Nanobody mutants against a ribosome hibernation promoting factor

The target was a ribosome hibernation promoting factor from Planctomycetota, possibly a single domain of the full protein. Proteins of this family help keep bacterial ribosomes idle when growth stalls.

Target sequence: MSALENITIVARHLEITEAIKNYALQKAQKIKKFFEWILQIQVTLDIDGDNSHRAEMIVSVSRGPAMVAVASNPDMYRSIDLVVDKIEAQLKKHKGKIQTKIVRRKKPSTTETEGLESGAGA

Starting binder, a 122-residue nanobody: QVQLQESGGGLVQAGGSLRLSCAASGTTSRIDFMGWYRQAPGKERELVAGILSSGITIYADSVKGRFTISRDNAKNTVYLQMNSLKPEDTAVYYCAVGVGGFTTDDDAADYWGQGTQVTVSS

Folding the sequences together gives this model.
């Protein structure tokens, strides 16, 4: 049941439990499956000063720069939830941009032709 | 609440270099992100480079290997060293700062500088 390839969970300056690692993996896996043009997800879990658990999520996509979200909270689970929400908002906005430039092409070496949009008229 | 002072733009020949700087003042909150976006005439604002409080850097694909972002935490100042400049780099460059959580969305930074023009002639 591990995450799909190209999902990396990294801990810096702290030890994380398997529960937290699996929580982050599960969230990243759902995002990657839902947005098929995602190439890679890295989640970095860190502690930054007094009782501040920092989560970073970096999402590489087939077109455009990587998307980043950062959040901090005394509860690491909350920080993960916040960055996931922020990344989803960016991904939905990006999906809209892809939808306006849809080109039906078959190029085995590229990923430009995906049925990712949930509705052409959306 | 946060004030951003940008400097370092100007006119340069293709192949040349410029160094942008942006100093943030007036914050009582932790700065999670400092970075640069750019907007060319008739185009949407796009992320160029960012540096997180963790020290992790991100770059647009079009500038990787040519631009280097760095941060001086004592001065709350971010720098963008731009080498091997191309006419395609011509744009207004905006300093952007995220506090208390951040996303790289093209309209989501908490604070923005006034912009500095970079013009690269062939």
């Amino acid at each position: 049941m591990s995450a799909l390839e190209n999902i990396t969970i990294v801990a810096r300056h702290l030890e994380i439990t398997e529960a937290i690692k699996n929580y982050a993996l599960q969230k990243a896996q759902k995002i990657k499956k839902f947005f098929e043009w995602i190439l890679q997800i890295q989640v970095t879990l860190d502690i930054d000063g007094d009782n501040s658990h920092r989560a970073e999520m970096i999402v590489s996509v087939s077109r455009g720069p990587a998307m980043v979200a950062v959040a901090s909270n005394p509860d690491m689970y909350r920080s993960i939830d916040l960055v996931v929400d922020k990344i989803e908002a960016q991904l939905k906005k990006h999906k809209g941009k892809i939808q306006t430039k849809i080109v039906r092409r078959k190029k085995p070496s590229t990923t430009e032709t995906e049925g990712l949009e949930s509705g052409a008229g959306a | 609440q946060v004030q951003l002072q940008e400097s370092g733009g100007g006119l340069v020949q293709a192949g040349g270099s410029l160094r942008l700087s942006c100093a943030a003042s007036g914050t009582t909150s932790r700065i999670d992100f400092m970075g640069w976006y750019r907007q060319a005439p008739g185009k949407e604002r796009e992320l160029v480079a960012g540096i997180l409080s963790s020290g992790i850097t991100i770059y647009a694909d079009s500038v990787k290997g040519r631009f280097t972002i760095s941060r001086d935490n004592a001065k709350n100042t971010v720098y963008l060293q731009m080498n091997s400049l191309k006419p395609e780099d011509t744009a207004v460059y905006y300093c952007a700062v995220g506090v208390g959580g951040f996303t790289t969305d093209d309209d989501a930074a908490d604070y923005w500088g006034q912009g500095t023009q970079v013009t690269v002639s062939s």

The site comprised a strand running from Met67 to Ala71, the loop leading into it, and a helix bearing Lys86, Gln90, Lys93 and Lys97. It extended onto strands carrying Arg12, Thr44, Arg54, Glu56 and Ile58. In the starting complex, the nanobody's CDR3 lay along the first strand and the helix, while CDR2 reached toward Arg54 and Glu56.

All structures and binding outcomes here were computed, and none was measured. Each mutant was built on the best design so far, the incumbent, and compared with it. Residues are numbered sequentially along each chain, without an antibody numbering scheme.

1. The first mutant changed phenylalanine 102 to isoleucine in CDR3, where the main chain hydrogen-bonded to that of target Val70. Predicted engagement of the target persisted essentially unchanged. Isoleucine kept the bond and packed against Val70, while binder Thr104 lost its hydrogen bond to target Gln90. A main-chain bond needs no aromatic ring, which may explain the tolerance. The starting design remained the incumbent.

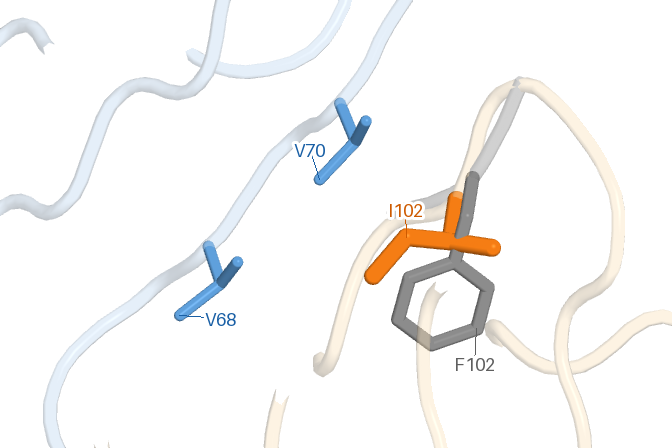
Phenylalanine 102 to isoleucine beside target Val68 and Val70, with the old side chain gray, the new one orange and target residues blue. Each close-up shows one of several predicted models, with close polar atoms joined by dashes; only those that persist from model to model count as bonds in the text.

2. Next came aspartate 107 to glycine, at a CDR3 residue that only grazed target Lys93. Modelled binding was largely unaffected. Glycine made no lasting contact, and the carboxylate had presumably contributed little in this pose. The mutation was not kept.

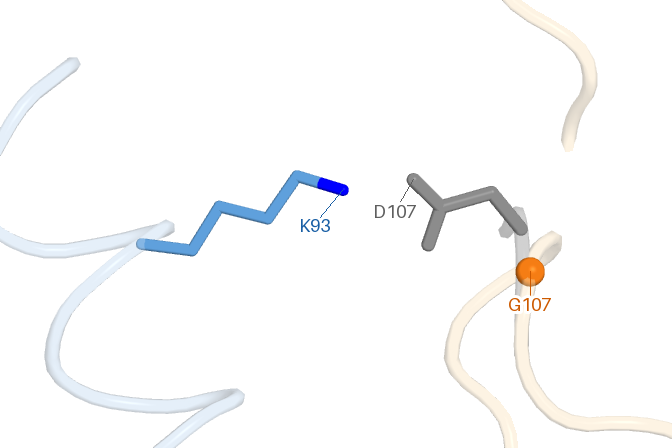
Aspartate 107 to glycine, with target Lys93.

3. This mutant combined serine 54 to arginine in CDR2 with threonine 103 to serine in CDR3. Ser54 had hydrogen-bonded to target Glu56, and Thr103 had packed against target Ala69 and Lys86. Predicted binding rose sharply, and the pair was carried forward. The arginine formed a salt bridge with Glu56, despite lying near the target's own Arg12 and Arg54. Ser103 added packing against Gln90, and the main chain of binder Gly101 gained hydrogen bonds to target Val70 and Lys86. A longer reach toward Glu56 or a closer seating of CDR3 could have been responsible, but neither mutation was tested alone.

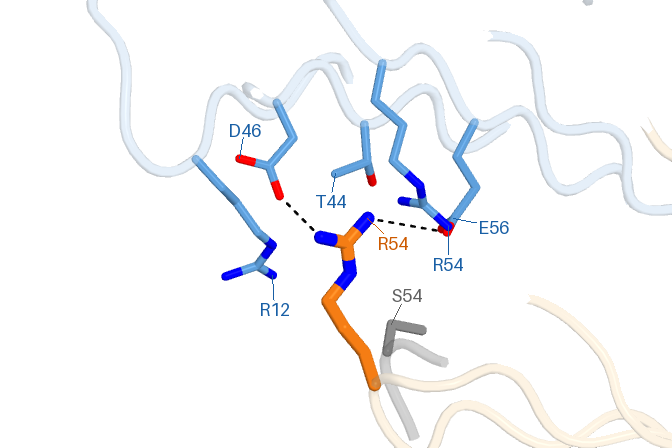
Serine 54 to arginine near target Arg12, Thr44, Asp46, Arg54 and Glu56, with the old binder superposed on the new pose.

4. Alanine 108 to glycine altered a CDR3 residue with no persistent target contact. The mutant showed better predicted binding and became the incumbent. Glycine made no contact either, and the recently gained Gly101 hydrogen bonds disappeared, so the contacts did not explain the improvement. Extra backbone freedom may have eased the loop's conformation.

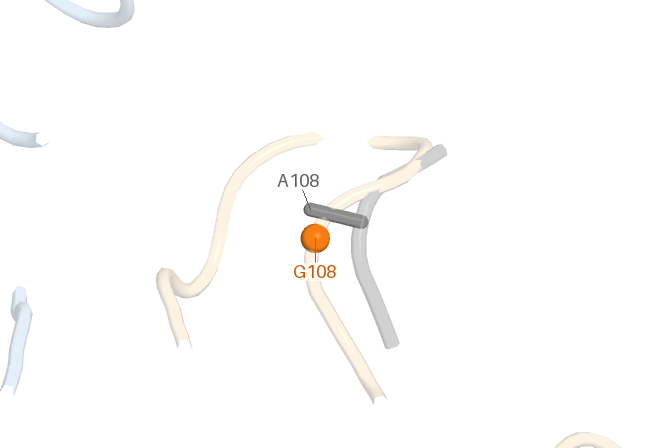
Alanine 108 to glycine, with no target residue close enough to draw.

5. Aspartate 32 to tyrosine in CDR1 was paired with phenylalanine 102 to leucine. Asp32 had formed a salt bridge with target Arg54, while Phe102 both packed against Val70 and bonded to its main chain. Predicted engagement waned severely, and the mutant was discarded. The pose shifted: Tyr32 contacted target Asp48, Arg54 and Val70, and Leu102 lay against Leu82 with no bond to Val70. Binder Ile56 and Asp61 also lost their hold on target Ile58 and Gly64, respectively. Since isoleucine had been tolerated at 102, the bulky, uncharged tyrosine was a plausible cause, though leucine could not be cleared.

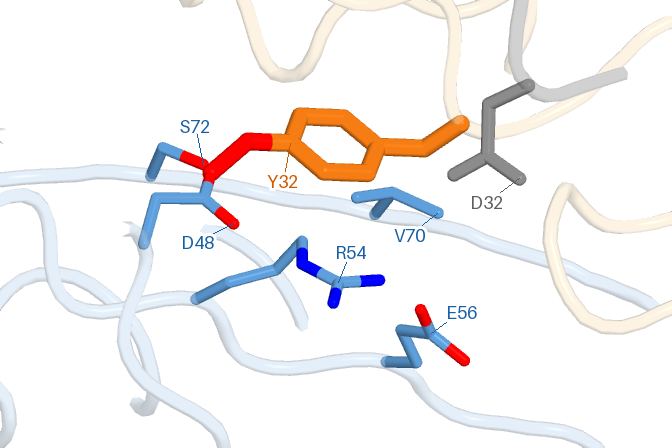
Aspartate 32 to tyrosine among target Asp48, Arg54, Glu56, Val70 and Ser72.

6. Aspartate 106 to glycine was examined at a CDR3 position then forming a salt bridge with target Lys93. Computed binding was diminished, so the aspartate stayed. Glycine had no stable contact, and the neighbouring Asp105 and Asp107 lost their bridges to Lys93 as well. This suggested that glycine had unsettled the whole acidic stretch, an effect beyond the removal of one charge.

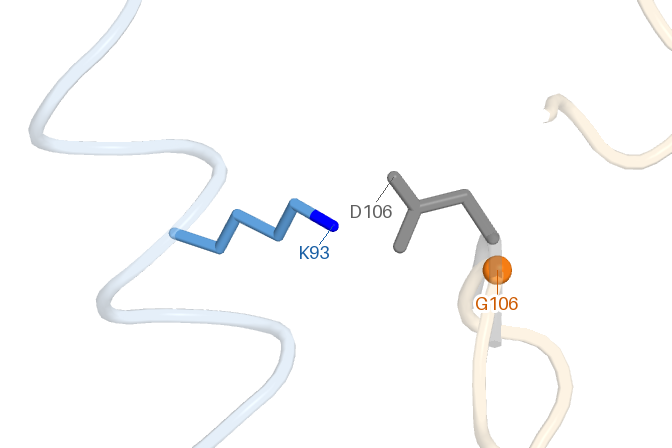
Aspartate 106 to glycine, with target Lys93.

7. This mutant carried tyrosine 59 to isoleucine in CDR2 and threonine 104 to tryptophan in CDR3. Tyr59 had merely brushed target Pro65. Thr104 had packed against Val68 and hydrogen-bonded to its backbone through both main chain and side chain, besides bonding to Gln90. Modelled binding dropped steeply, and neither mutation was kept. Ile59 remained peripheral, whereas Trp104 lay against Pro65 and Met67 without the threonine's hydrogen bonds. Binder Leu47 and Ile58 lost packing on the target loop, and Asp105 lost Lys93. The indole was probably too large to sit against the strand, although the pairing left that unproven.

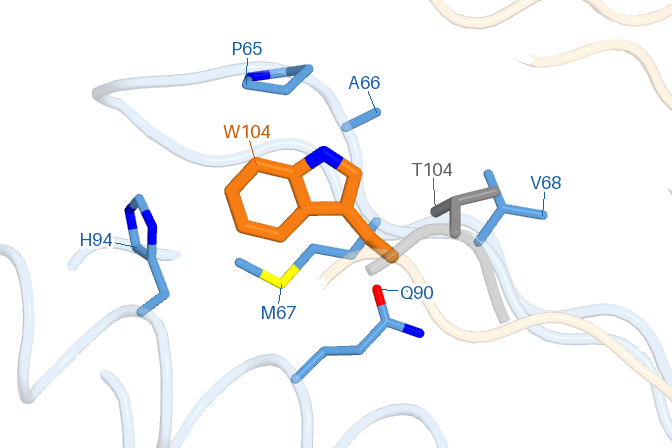
Threonine 104 to tryptophan near target Pro65 to Val68, Gln90 and His94.

8. Alanine 109 to leucine changed another CDR3 residue that made no regular contact with the target. The mutant showed better computed binding and took over as incumbent. Leucine also stayed clear of the target, but binder Arg54 gained a hydrogen bond to target Thr44, and Ser103 packed against Ala69. The benefit was presumably indirect, perhaps through firmer support of the loop.

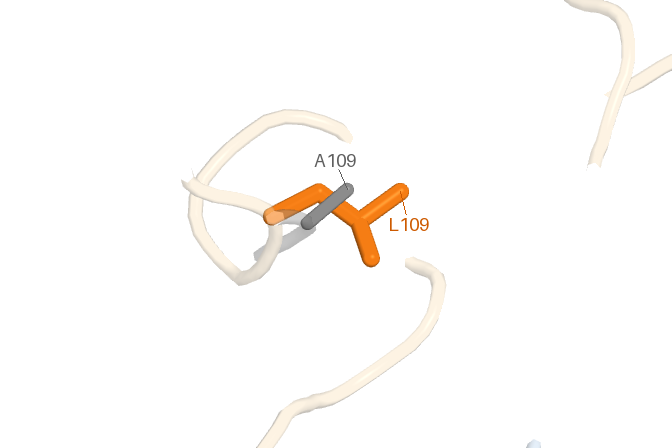
Alanine 109 to leucine, with no target residue within drawing range.

9. Threonine 104 to proline was made alone, at the residue that packed against target Val68 and hydrogen-bonded to its backbone. Predicted engagement waned drastically, and threonine was retained. Proline packed against Val68 and Gln90 but formed no hydrogen bonds, and binder Ser103 lost contact with Ala69. Proline has neither an amide hydrogen nor a hydroxyl, so the likely lesson was that packing could not replace polar pairing with this strand.

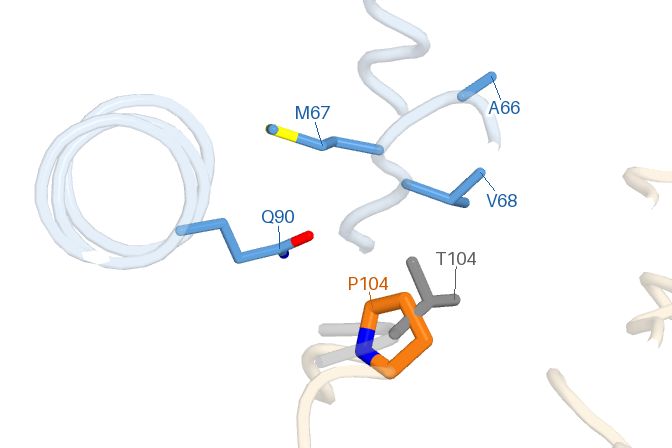
Threonine 104 to proline beside target Ala66, Met67, Val68 and Gln90.

10. Aspartate 32 to methionine was examined together with aspartate 105 to isoleucine in CDR3. Asp32 had bridged to target Arg54, and Asp105 by now simply packed against Gln90. Modelled binding was diminished, and the pair was rejected. Met32 only packed against the arginine. Ile105 touched Met67 and Gln90, and CDR3 gained hydrogen bonds to Gln90, but the binder's contacts with Thr44 and Ala69 lapsed. Both mutants that removed the charge at 32 had now fared worse, which implicated its salt bridge without isolating it.

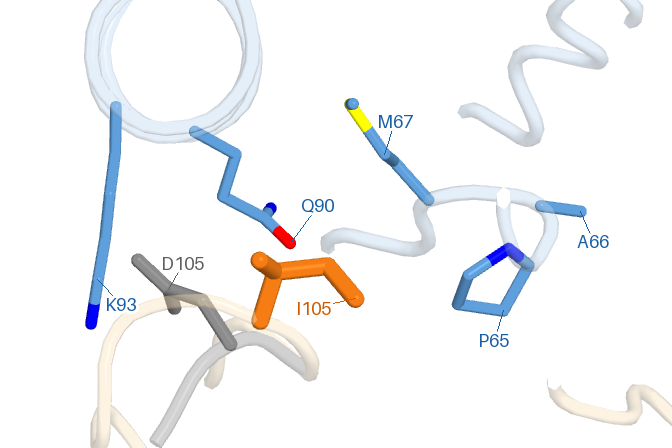
Aspartate 105 to isoleucine near target Pro65, Ala66, Met67, Gln90 and Lys93.

11. Arginine 54 to histidine was combined with aspartate 107 to glutamate. The binder's arginine had engaged target Glu56 and Thr44, and Asp107 had formed a salt bridge with Lys93. Predicted binding stayed about level, so the incumbent stood. His54 hydrogen-bonded to Glu56, Glu107 kept the bridge, and binder Leu52 packed against target Val68. Histidine gave up the arginine's salt bridge and its bond to Thr44 but also avoided crowding the target's arginines with like charge, and these effects may have cancelled.

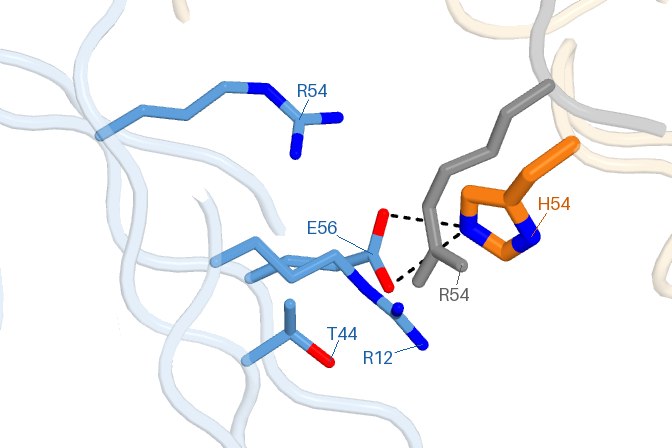
Arginine 54 to histidine facing target Arg12, Thr44, Arg54 and Glu56.

12. Glycine 100 to alanine added a methyl group where CDR3 just skimmed target Val70. The mutant showed virtually unchanged predicted binding and was set aside. Alanine came only marginally into contact with Val70, Ala71 and Ser72, while binder Leu52 packed against Val68. The position seemed to lie at the rim of the interface.

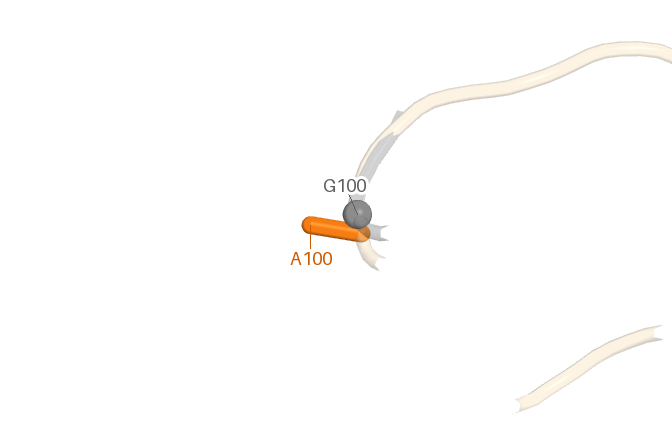
Glycine 100 to alanine, with no target residue near enough to show.

13. Aspartate 106 to tryptophan replaced a residue that, in this incumbent, no longer held a steady target contact. Computed engagement persisted much as before, and the mutation was not adopted. Tryptophan found no partner either. The charge was evidently dispensable here, so the earlier cost of glycine may have reflected loop flexibility or the different contacts of that earlier incumbent.

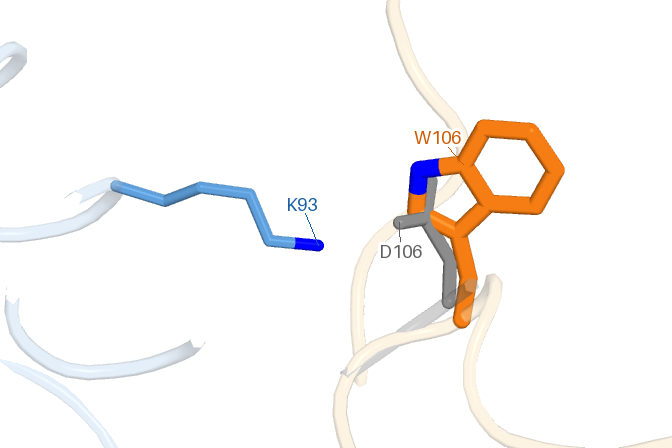
Aspartate 106 to tryptophan, with target Lys93.

14. Aspartate 105 to tyrosine was examined at the residue resting against target Gln90. Predicted binding was essentially unaffected, leaving the incumbent in place. Tyrosine packed against Met67, Gln90, Lys93 and His94, with hydrogen bonds to Gln90 and His94, and binder Ser103 also bonded to Gln90. However, the contacts with Thr44 and Ala69 and the Asp107 bridge to Lys93 were lost. The broader footprint on the helix may have been offset by those losses.

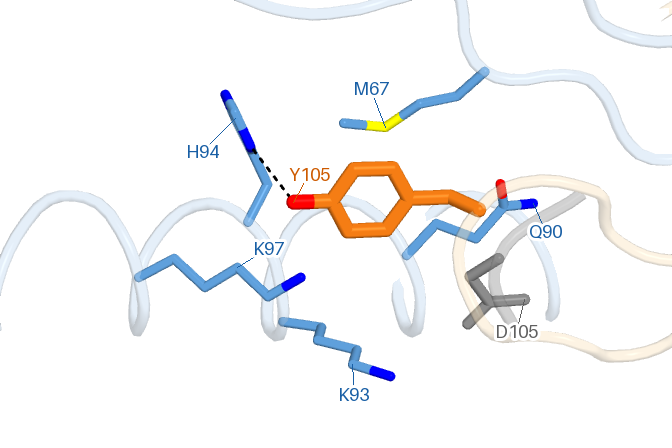
Aspartate 105 to tyrosine among target Met67, Gln90, Lys93, His94 and Lys97.

15. Aspartate 105 to glutamine put a neutral amide at the same Gln90 contact. Modelled binding stayed roughly level, and aspartate was kept. Glutamine preserved the packing and bonded to Gln90 through its main chain, while binder Leu52 packed against Val68. Together with the tyrosine result, this suggested that 105 did not need a negative charge, and that Met32 was the likelier liability in the tenth mutant.

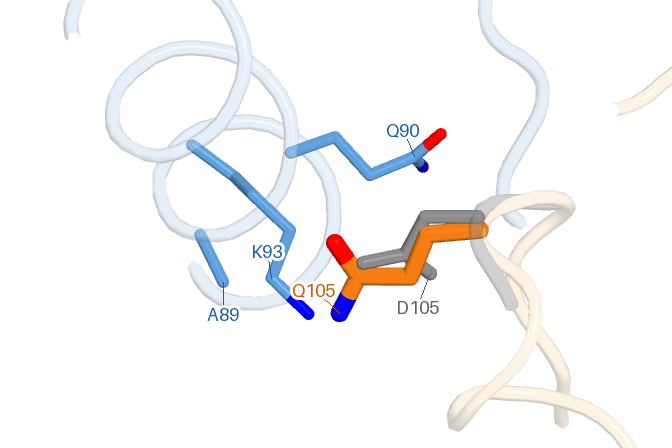
Aspartate 105 to glutamine beside target Ala89, Gln90 and Lys93.

16. Threonine 104 to glutamine was paired with aspartate 106 to asparagine. Thr104 had packed against and hydrogen-bonded to target Val68, while Asp106 had no steady partner. The mutant showed poorer predicted binding and was dropped. Gln104 kept the main-chain pairing with Val68, bonded to the backbone of Ala66 and Val68, and packed against Met67 and Val68. Asn106 remained unengaged, and the binder's contacts with Thr44 and Ala69 disappeared. Given that 106 had accepted tryptophan, suspicion fell on the longer side chain at 104, which perhaps fitted less snugly than threonine.

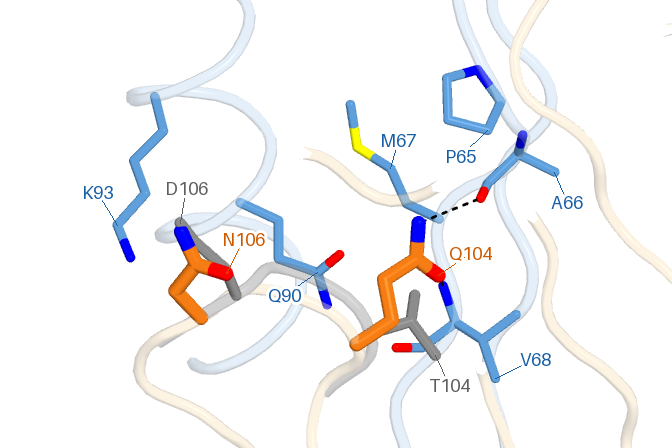
Threonine 104 to glutamine and aspartate 106 to asparagine, with target Pro65 to Val68, Gln90 and Lys93.

17. Glycine 100 to phenylalanine placed a ring at the position that skimmed target Val70. Predicted engagement persisted with little change, and the incumbent was retained. Phenylalanine still scarcely reached Val70. Binder Leu52 gained packing against Val68, and binder Arg54 lost its bond to Thr44. As with alanine, the side chain apparently had room but little to grip.

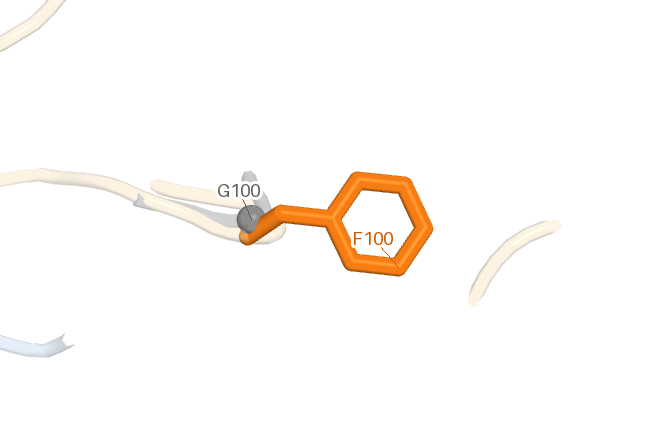
Glycine 100 to phenylalanine, with no target residue close enough to draw.

The best design overall was the eighth mutant, carrying serine 54 to arginine, threonine 103 to serine, alanine 108 to glycine and alanine 109 to leucine. It was predicted to bind far better than the starting nanobody, and its interface was modelled with confidence.

Final sequence: QVQLQESGGGLVQAGGSLRLSCAASGTTSRIDFMGWYRQAPGKERELVAGILSRGITIYADSVKGRFTISRDNAKNTVYLQMNSLKPEDTAVYYCAVGVGGFSTDDDGLDYWGQGTQVTVSS

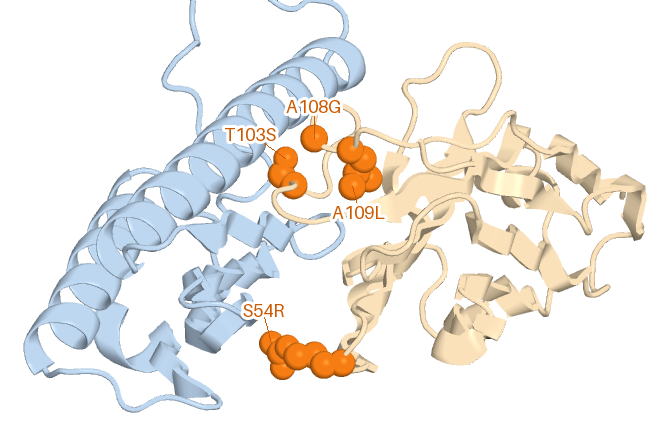
The final complex, with the target pale blue, the binder pale orange and side chains that differ from the start as orange spheres.

The predictions favored, above all, a CDR3 that paired its main chain with the target strand, binder 102 with Val70 and 104 with Val68. Position 104 did best with threonine, which offered compact packing and a hydroxyl for the target backbone. Position 102 accepted phenylalanine or isoleucine, and a small serine at 103 fitted against Ala69 and Gln90.

Around that core, the models favored an aspartate at binder 32 opposite target Arg54, and arginine or histidine at binder 54 to engage Glu56. In the final complex, binder Leu47, Ile56 and Ile58 supplied hydrophobic contacts with target Pro65, Ile58, Ala66 and Val68, while Asp61 bonded to the backbone of Gly64. Binder Glu44 and Asp107 met the helix's Lys97 and Lys93. Glycine at 108 and leucine at 109 helped without steady target contact, presumably by shaping the loop.

The predictions argued against proline at 104 and glycine at 106. Less certainly, because these came in pairs, they disfavored larger residues at 104 and loss of the charge at 32. Added bulk at 100, 105 or 106 brought no predicted gain, even when it enlarged the contact surface.